Designing a minibinder against a bacterial amidohydrolase

The site on this bacterial amidohydrolase posed a mixed chemical problem. Its loops and short helical stretches placed hydrophobic side chains among charged groups, threonine hydroxyls and exposed backbone. A binder had to cover the nonpolar surface while providing for polar groups that would otherwise bond to water.

Target sequence: MLPRITRRHAMATLAAGAASADLSAQTKKYRIIDPHVHVWKKDAQFPWAKETTRPPETDATPEMLLELMKANGVEKTVIIQVIHYRWDNSYLASVLKQYPQYFKGVARVNPEKSDAPDDLSRLVQEQGFKGVRISPAGNAAGDWFRGPLMPPLWKRCQDLKVPMTVLAPVTRMPDAANLIEKYPDLTVVIDHQADSPLDKPAELEKLIALKRYPKVFVKVSHTWSLSKEEYPFRDAQAQVKRLYDAFGPKQLMWGTDWPVCLPHTTYARTLAMVRDEMTFLNEEDKSWMLSKTVERVWPFA

Starting binder, 75 residues: MLEEEVLELAKKFAKRFAKNNDLKFVFQFNDDDSDFSSSDYVFVFKDKEGDLITLVIRYFDDGKIKARVYRENLK

Predicted complex (target, then binder):
Amino acid sequence: MLPRITRRHAMATLAAGAASADLSAQTKKYRIIDPHVHVWKKDAQFPWAKETTRPPETDATPEMLLELMKANGVEKTVIIQVIHYRWDNSYLASVLKQYPQYFKGVARVNPEKSDAPDDLSRLVQEQGFKGVRISPAGNAAGDWFRGPLMPPLWKRCQDLKVPMTVLAPVTRMPDAANLIEKYPDLTVVIDHQADSPLDKPAELEKLIALKRYPKVFVKVSHTWSLSKEEYPFRDAQAQVKRLYDAFGPKQLMWGTDWPVCLPHTTYARTLAMVRDEMTFLNEEDKSWMLSKTVERVWPFA
Amino acid sequence: MLEEEVLELAKKFAKRFAKNNDLKFVFQFNDDDSDFSSSDYVFVFKDKEGDLITLVIRYFDDGKIKARVYRENLK
């Protein structure tokens, strides 16, 4: 086994001290498929949404992403529409058309518009999107989880047979559960552990309650931003252990959240958290959390 | 606030850092949506070996500044 990341990693990460015997490269035992990345391009053809007051000044491109994937043995990636564009999915659509062998895409629609279900149908059926992400967009007519526009959108997503990913705080998991129960055939992915804060450990029970729904999955990303410690974020690993014990590896998946992870960590370290640093996972668990679970939600050839 | 001033200071620091370490700029973004207590200004470079070097300048609401450097080998 390759050495785990240590203080020496910071100074000599790149030493292939292993006897080349096992060769500097590991024999890959399973696919690695990243379910959560963002890309963007500063280009007038793809304008930022008017609500984006601090747009990125430079690009995060699929070509940069492909270099990172190659260097880390990541075979496929699900790209999530970044908030900076909101409901204009045209840049991501162009990326999916250019690199269909590497990427699947998850779109955004405006959950506060009554025609969002029709928008979703067009994105899935005409532009090849394989899911939709919802996140808080404000409260135009009341709470959007409880509002009258959510059931039609969730029903359309179920009918289209694509997953819905949910970015919402852990306190909203009971509201998500009400919708999940109404649409039991919909695959739902809870992003980033619902950003459940480590200093409120009782709140995680609201997310754990969703384990009873077999089509609910959780991305265990954001250990790096939830943690108050340095890599490998042992405090945040304890929370992932609780999720692992509750859900099992077949309902959990990793994700890099590249490039949004970069304030706290590197692309390689987001992978290493699951592959190397979570010692409570056996090799079969890693095969699920790094690929097989992702493929239950987004099949790749 | 001083967001534009902090960004310009961060850019000046990043330019000097790149020059002093012979780095080629790749991309930059700001991450200030994560909490109210700090803002992150992220600069990514490549060195002559092709490795990624990430400079994070974290500006706190109380005026403190921290910098971190990450290296990521692409070989």
């Amino acid at each position: 086994m390759l050495p785990r990341i240590t203080r020496r990693h910071a100074m000599a990460t790149l030493a292939a001290g292993a006897a080349s015997a096992d060769l500097s490269a590991q024999t890959k035992k399973y696919r690695i498929i990243d379910p959560h990345v963002h890309v963007w391009k500063k280009d007038a053809q793809f304008p930022w949404a008017k609500e984006t007051t601090r747009p990125p000044e430079t690009d995060a491109t699929p070509e940069m992403l492909l270099e990172l994937m190659k260097a880390n043995g990541v075979e496929k990636t699900v790209i999530i529409q970044v908030i900076h564009y909101r409901w204009d999915n045209s840049y991501l659509a162009s990326v999916l058309k250019q690199y269909p062998q590497y990427f699947k895409g998850v779109a955004r629609v405006n959950p506060e518009k009554s025609d969002a279900p029709d928008d979703l149908s067009r994105l899935v059926q005409e532009q090849g999107f394989k899911g939709v992400r919802i996140s808080p967009a404000g409260n135009a007519a009341g709470d959007w989880f409880r509002g009258p526009l959510m059931p039609p959108l969730w029903k359309r997503c179920q009918d289209l047979k694509v997953p819905m990913t949910v970015l919402a705080p852990v306190t909203r998991m009971p509201d998500a559960a009400n919708l999940i129960e109404k649409y039991p055939d919909l695959t739902v992915v809870i992003d980033h552990q619902a950003d459940s804060p480590l200093d409120k450990p009782a709140e995680l029970e609201k997310l754990i309650a969703l384990k009873r729904y077999p089509k609910v999955f959780v991305k265990v990303s954001h250990t790096w931003s939830l943690s108050k410690e340095e890599y490998p974020f042992r405090d945040a690993q304890a929370q992932v252990k609780r999720l692992y014990d509750a859900f099992g590896p077949k309902q959990l998946m990793w994700g890099t959240d590249w490039p949004v992870c970069l304030p706290h960590t590197t692309y390689a370290r987001t992978l290493a958290m699951v592959r190397d640093e979570m010692t409570f996972l056996n090799e079969e668990d890693k095969s699920w959390m790094l690929s097989k679970t992702v493929e239950r939600v987004w099949p790749f050839a | 606030m001083l967001e534009e001033e902090v960004l310009e200071l961060a850019k000046k620091f990043a330019k000097r850092f790149a020059k002093n370490n012979d780095l080629k700029f790749v991309f930059q973004f700001n991450d200030d949506d994560s909490d109210f207590s700090s803002s992150d200004y992220v600069f990514v470079f490549k060195d002559k070996e092709g490795d990624l070097i990430t400079l994070v300048i974290r500006y706190f609401d109380d005026g403190k500044i921290k910098a971190r450097v990450y290296r990521e080998n692409l070989k």

The binder met the site mainly through four strands and a helix. None of the designs was made or assayed, so every structure and binding outcome here is a computed prediction. Each round altered the reference, meaning the best design up to that point, and was compared with it.

Round 1. Swapping Y to F at position 70 raised the predicted affinity. On the binder's fourth strand, Y70 had lain against target H264 and T266 and hydrogen-bonded to the H264 backbone. F70 gave up that bond, kept both neighbors and added target T265. The binder also settled differently: its F29 reached target V260 but left P263, its F27 left target L262, and its E72 no longer rested against target A268. The hydroxyl may have cost more to strip of water than its bond repaid, or may have hindered a better fit. This design became the reference.

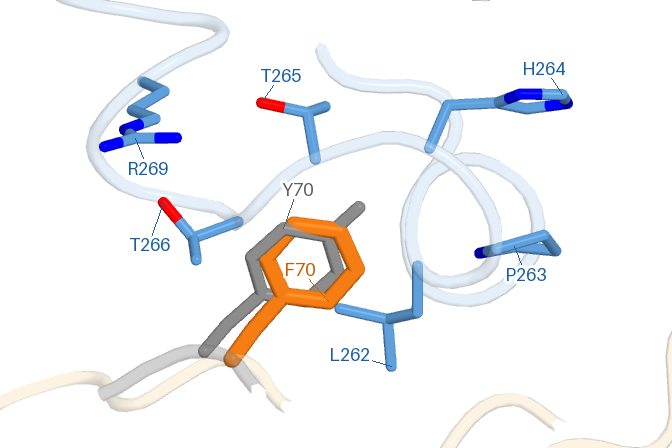
Y to F at position 70 beside target residues L262 through T266 and R269, with the old side chain gray, the new one orange and the target blue. In every panel, a dashed line is a polar contact in that particular model; a bond that most other predictions lack is treated as absent in the text.

Round 2. With R to M at position 71, the binder was predicted to bind more weakly than the reference. Both side chains, on the fourth strand, only grazed target T266, so the contacts did not explain the loss. R71 was retained.

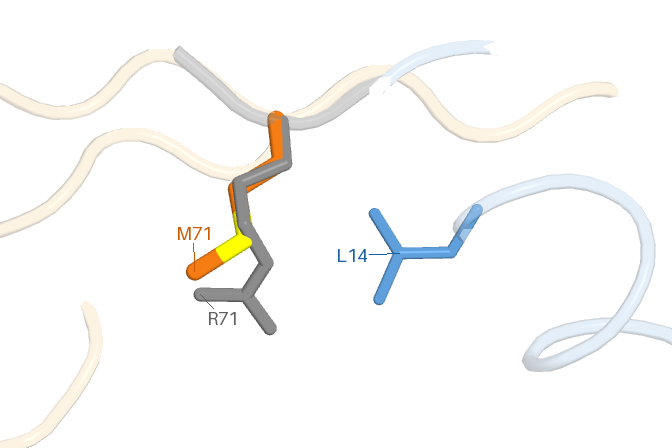
R to M at position 71 near target L14, with the old binder superimposed on the new pose.

Round 3. Under R to Q at position 16 and L to M at position 52, modelled binding was worse. Position 16, in the binder's helix, made no lasting target contact in either form. On the third strand, L52 had rested against target L68, whereas M52 met target M64. A flexible methionine may have suited this hydrophobic patch less well than a branched leucine, but the two swaps could not be separated. Neither was kept.

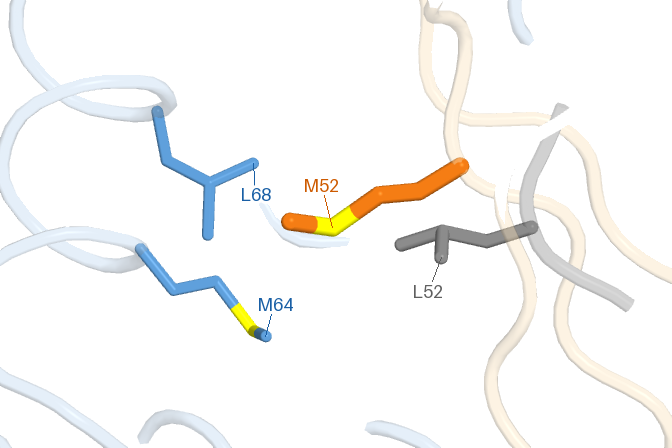
L to M at position 52, with target M64 and L68.

Round 4. Swapping D to L at position 35 left the predicted interaction about the same. D35, in a binder loop, had no persistent partner on the target. L35 touched target K228, and binder D33 gained a hydrogen bond to target H264. These additions brought no clear benefit, perhaps because a loop at the rim stays mobile and wet. The reference was unchanged.

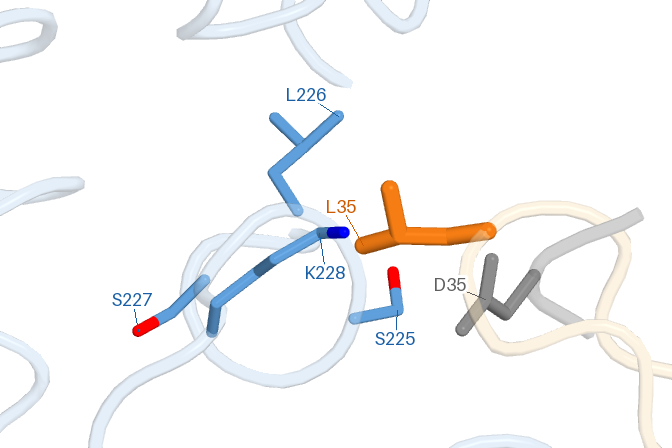
D to L at position 35, with target S225, L226, S227 and K228.

Round 5. Combining Y to A at position 41 with F to W at position 70 lowered the predicted affinity. Neither residue at position 41, on the second strand, held a target contact. W70 kept the contacts with target H264, T265 and T266 and added a hydrogen bond to the target L262 backbone, while the binder moved on the site. As with tyrosine, a hydrogen-bonding ring fared worse here than phenylalanine. However, removing Y41 could have weakened the binder's own sheet, so tryptophan could not be singled out. Both swaps were dropped.

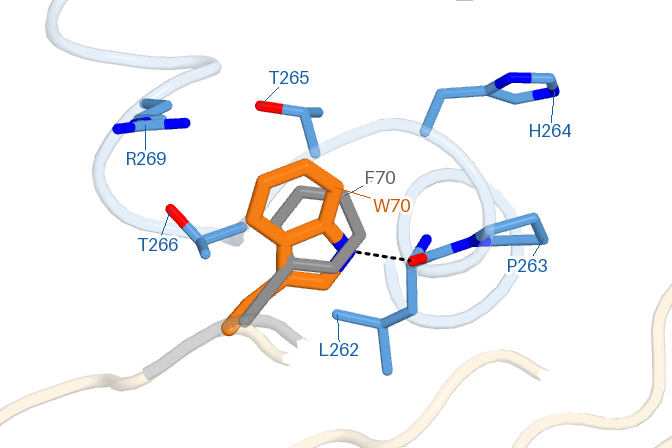
F to W at position 70, with target residues L262 through T266 and R269.

Round 6. With Q to D at position 28 and N to I at position 30, the binder was predicted to bind far more strongly than the reference. Both positions lay on the first strand. D28 kept the backbone hydrogen bond that Q28 had made to target T58 and added another through its side chain. N30 had lacked a stable partner, whereas I30 lay against target R54. Elsewhere, binder F27 gained contact with target T58 and binder Y41 hydrogen-bonded to target R54. Binder V26 left target M64, and binder R58 lost its bond to the target P263 backbone. The short carboxylate plausibly fixed the strand against the threonine, while isoleucine, which favors strands, covered the arginine's aliphatic stem. Their separate shares were unknown, and both entered the new reference.

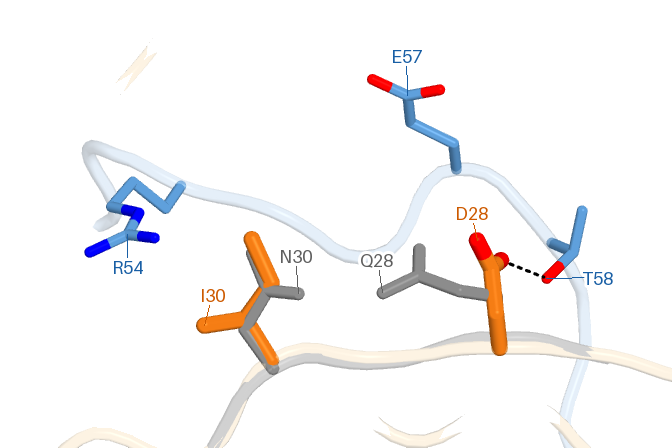
Q to D at position 28 and N to I at position 30, with target R54, E57 and T58.

Round 7. Under D to L at position 35, now on the updated reference, computed binding was essentially unaffected. This time neither loop residue engaged the target consistently, which suggested that the earlier contact with target K228 had been incidental. D35 stayed.

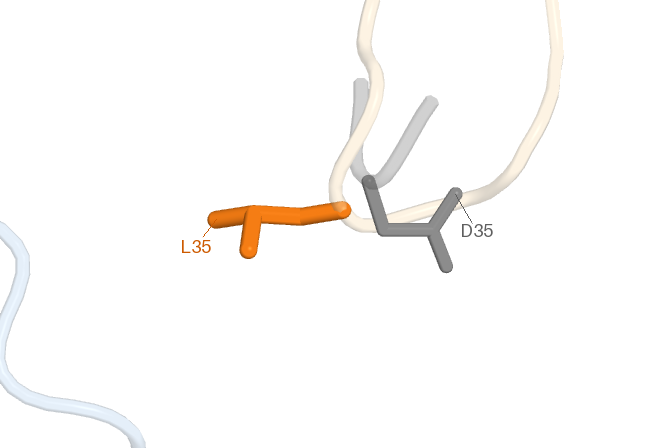
D to L at position 35, with no target residue near enough to be drawn.

Round 8. Swapping E to Q at position 72 greatly weakened the predicted interaction. On the fourth strand, E72 had lain against target T266 and Y267 and hydrogen-bonded to the backbone of target Y267 and A268. The variant could not be placed reliably, so its contacts were unknown. Those backbone groups sit at the start of a helix, where free NH groups favor a negative acceptor. Glutamine has nearly the same shape but no charge, and probably could not cap the helix as well. E72 was retained.

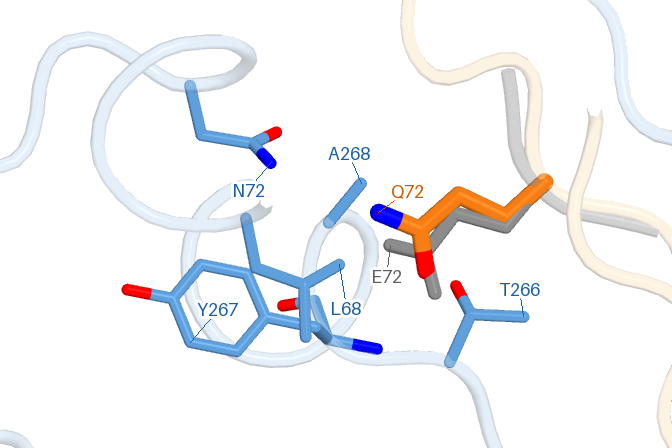
E to Q at position 72, with the variant superimposed on the earlier design's pose beside target L68, N72, T266, Y267 and A268.

Round 9. Swapping K to Y at position 46 sharply lowered the predicted affinity. K46, on the second strand, had formed a salt bridge with target E67, and no trustworthy binding mode emerged for Y46. Tyrosine removed the positive charge and put a rigid ring in place of a flexible chain, either of which could have been responsible. The lysine stayed.

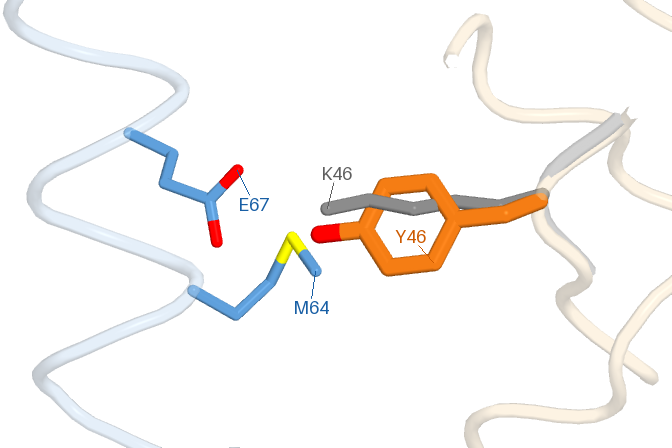
K to Y at position 46, with the variant superimposed on the earlier design's pose beside target M64 and E67.

Round 10. With N to K at position 73, the binder was expected to bind about as strongly as the reference. The binder's placement changed, but both residues in this terminal loop merely brushed target A71. The added charge evidently found little use, and the swap was not adopted.

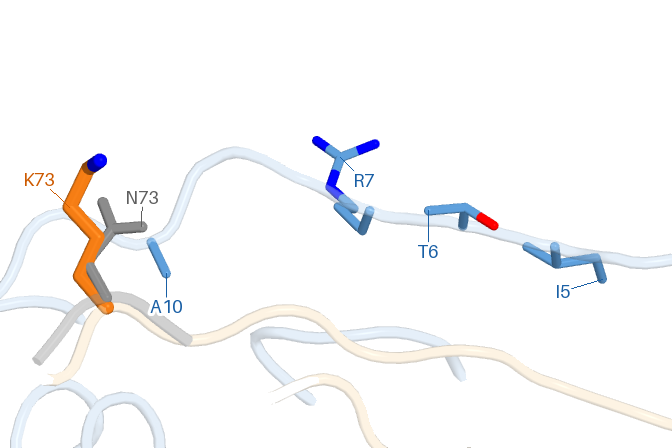
N to K at position 73, with target I5, T6, R7 and A10.

Round 11. Under K to E at position 11 and D to L at position 28, modelled binding was far worse. K11, in the helix, had formed a salt bridge with target E57, and D28 had hydrogen-bonded to the adjacent target T58. The variant's placement was too uncertain to assign contacts. Glutamate would be expected to repel E57, and a leucine side chain cannot hydrogen-bond to T58. Either or both could explain the loss, and neither was kept.

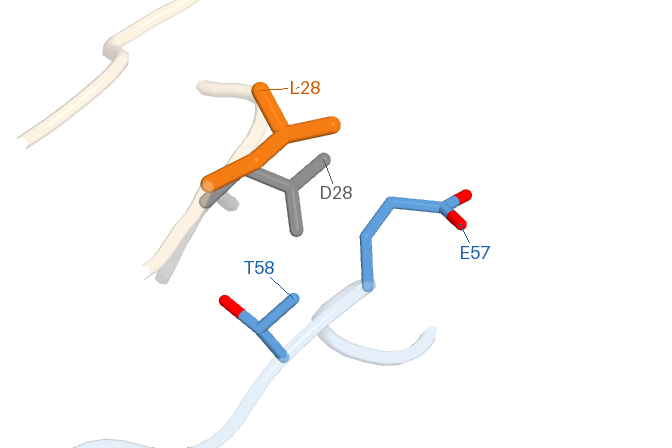
D to L at position 28, with target E57 and T58.

Round 12. Swapping K to R at position 15 left the predicted interaction largely as it was. This helix position had no regular target contact before or after, and the swap preserved its charge. The reference kept K15.

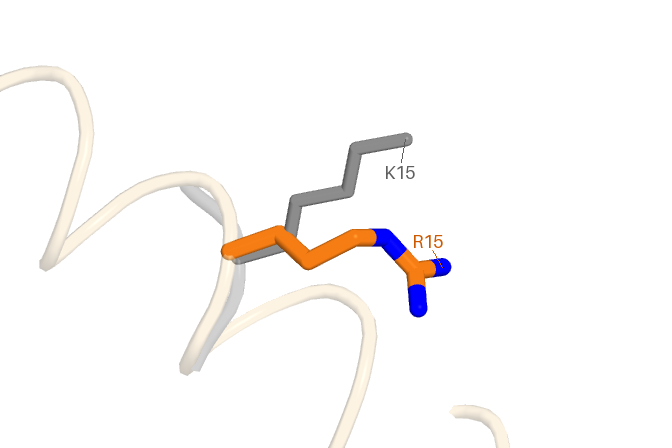
K to R at position 15, with no target residue near enough to be drawn.

Round 13. Combining D to S at position 28 with D to L at position 35 lowered the predicted affinity. S28 kept the backbone hydrogen bond to target T58 but lost the side-chain one. The binder repositioned: its F27 left target T58, its R58 regained the bond to the target P263 backbone, and its L35 touched target L226 where D35 had been free. Because the swap at 35 alone had been neutral on this reference, serine was the likelier cause, perhaps being too short or too weak an acceptor. Both swaps were discarded.

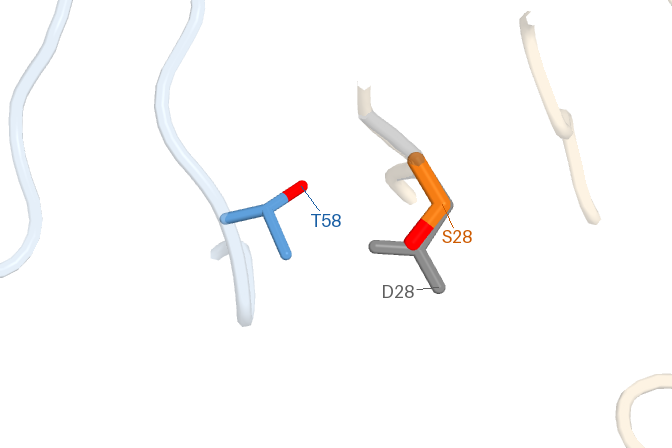
D to S at position 28 beside target T58, with the old binder superimposed on the new pose.

Round 14. With F to Y at position 25, the binder was predicted to bind far more weakly than the reference. Both rings, on the first strand, rested against target T58, but binder D28 lost its side-chain hydrogen bond to that threonine. New contacts of binder V26 with target M64 and binder F29 with target P263 did not compensate. The added hydroxyl may have disturbed the fit around T58, although the contacts alone did not account for so large a loss. F25 was retained.

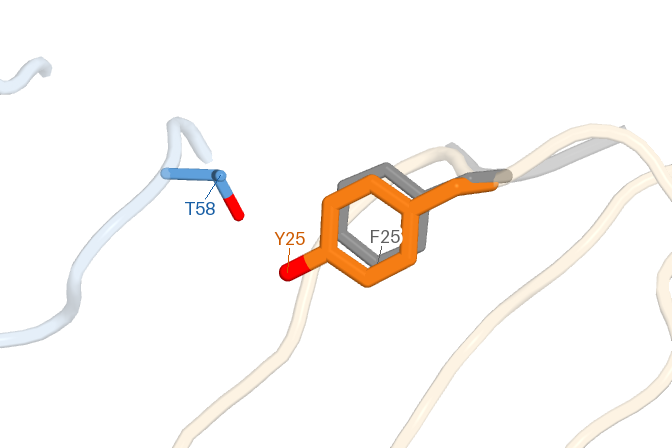
F to Y at position 25, with target T58.

The best design overall came from round 6 and carried Y to F at position 70, Q to D at position 28 and N to I at position 30. It was predicted to bind far better than the starting binder, with a confidently modelled interface.

Final binder: MLEEEVLELAKKFAKRFAKNNDLKFVFDFIDDDSDFSSSDYVFVFKDKEGDLITLVIRYFDDGKIKARVFRENLK

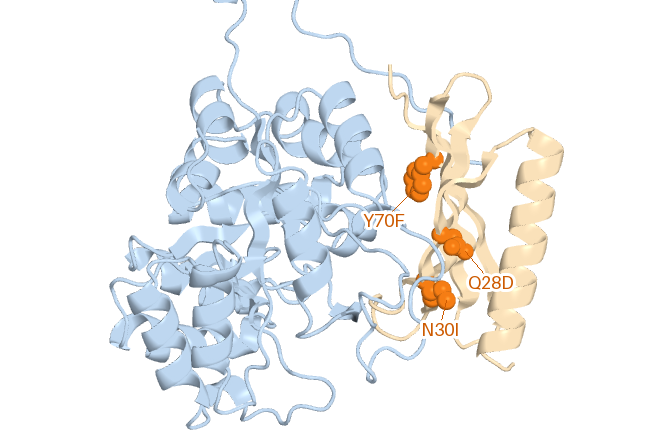
The whole final complex, with the target pale blue, the binder pale orange and the side chains that differ from the start as orange spheres.

The predictions favored a hydrophobic center surrounded by well-matched polar groups. In the center, binder F27 and F29 covered the surface around target W40, W258 and P259, V42 and V56 met target P263, and L52 met target M64 and L68. Of these, only position 52 was varied. Along the first strand, the models favored phenylalanine at 25 and aspartate at 28 against target T58, together with isoleucine at 30 against target R54. Phenylalanine was also preferred at 70, over target H264 to T266.

Among the charges, the clearest predicted needs were glutamate at binder position 72 for the backbone of target Y267 and A268, and lysine at 46 for target E67. Lysine at 11 opposite target E57 had less direct support. The salt bridges from binder D32 to target R54 and binder R68 to target E230 went untested.

The predictions argued against removing the charges at 46 and 72, putting a hydroxyl on the rings at 25 or 70, giving up the side-chain bond at 28, and replacing R71 with methionine. The swaps tried at binder positions 15, 35 and 73 offered no clear gain, and an extra contact was not in itself a sign of stronger predicted binding.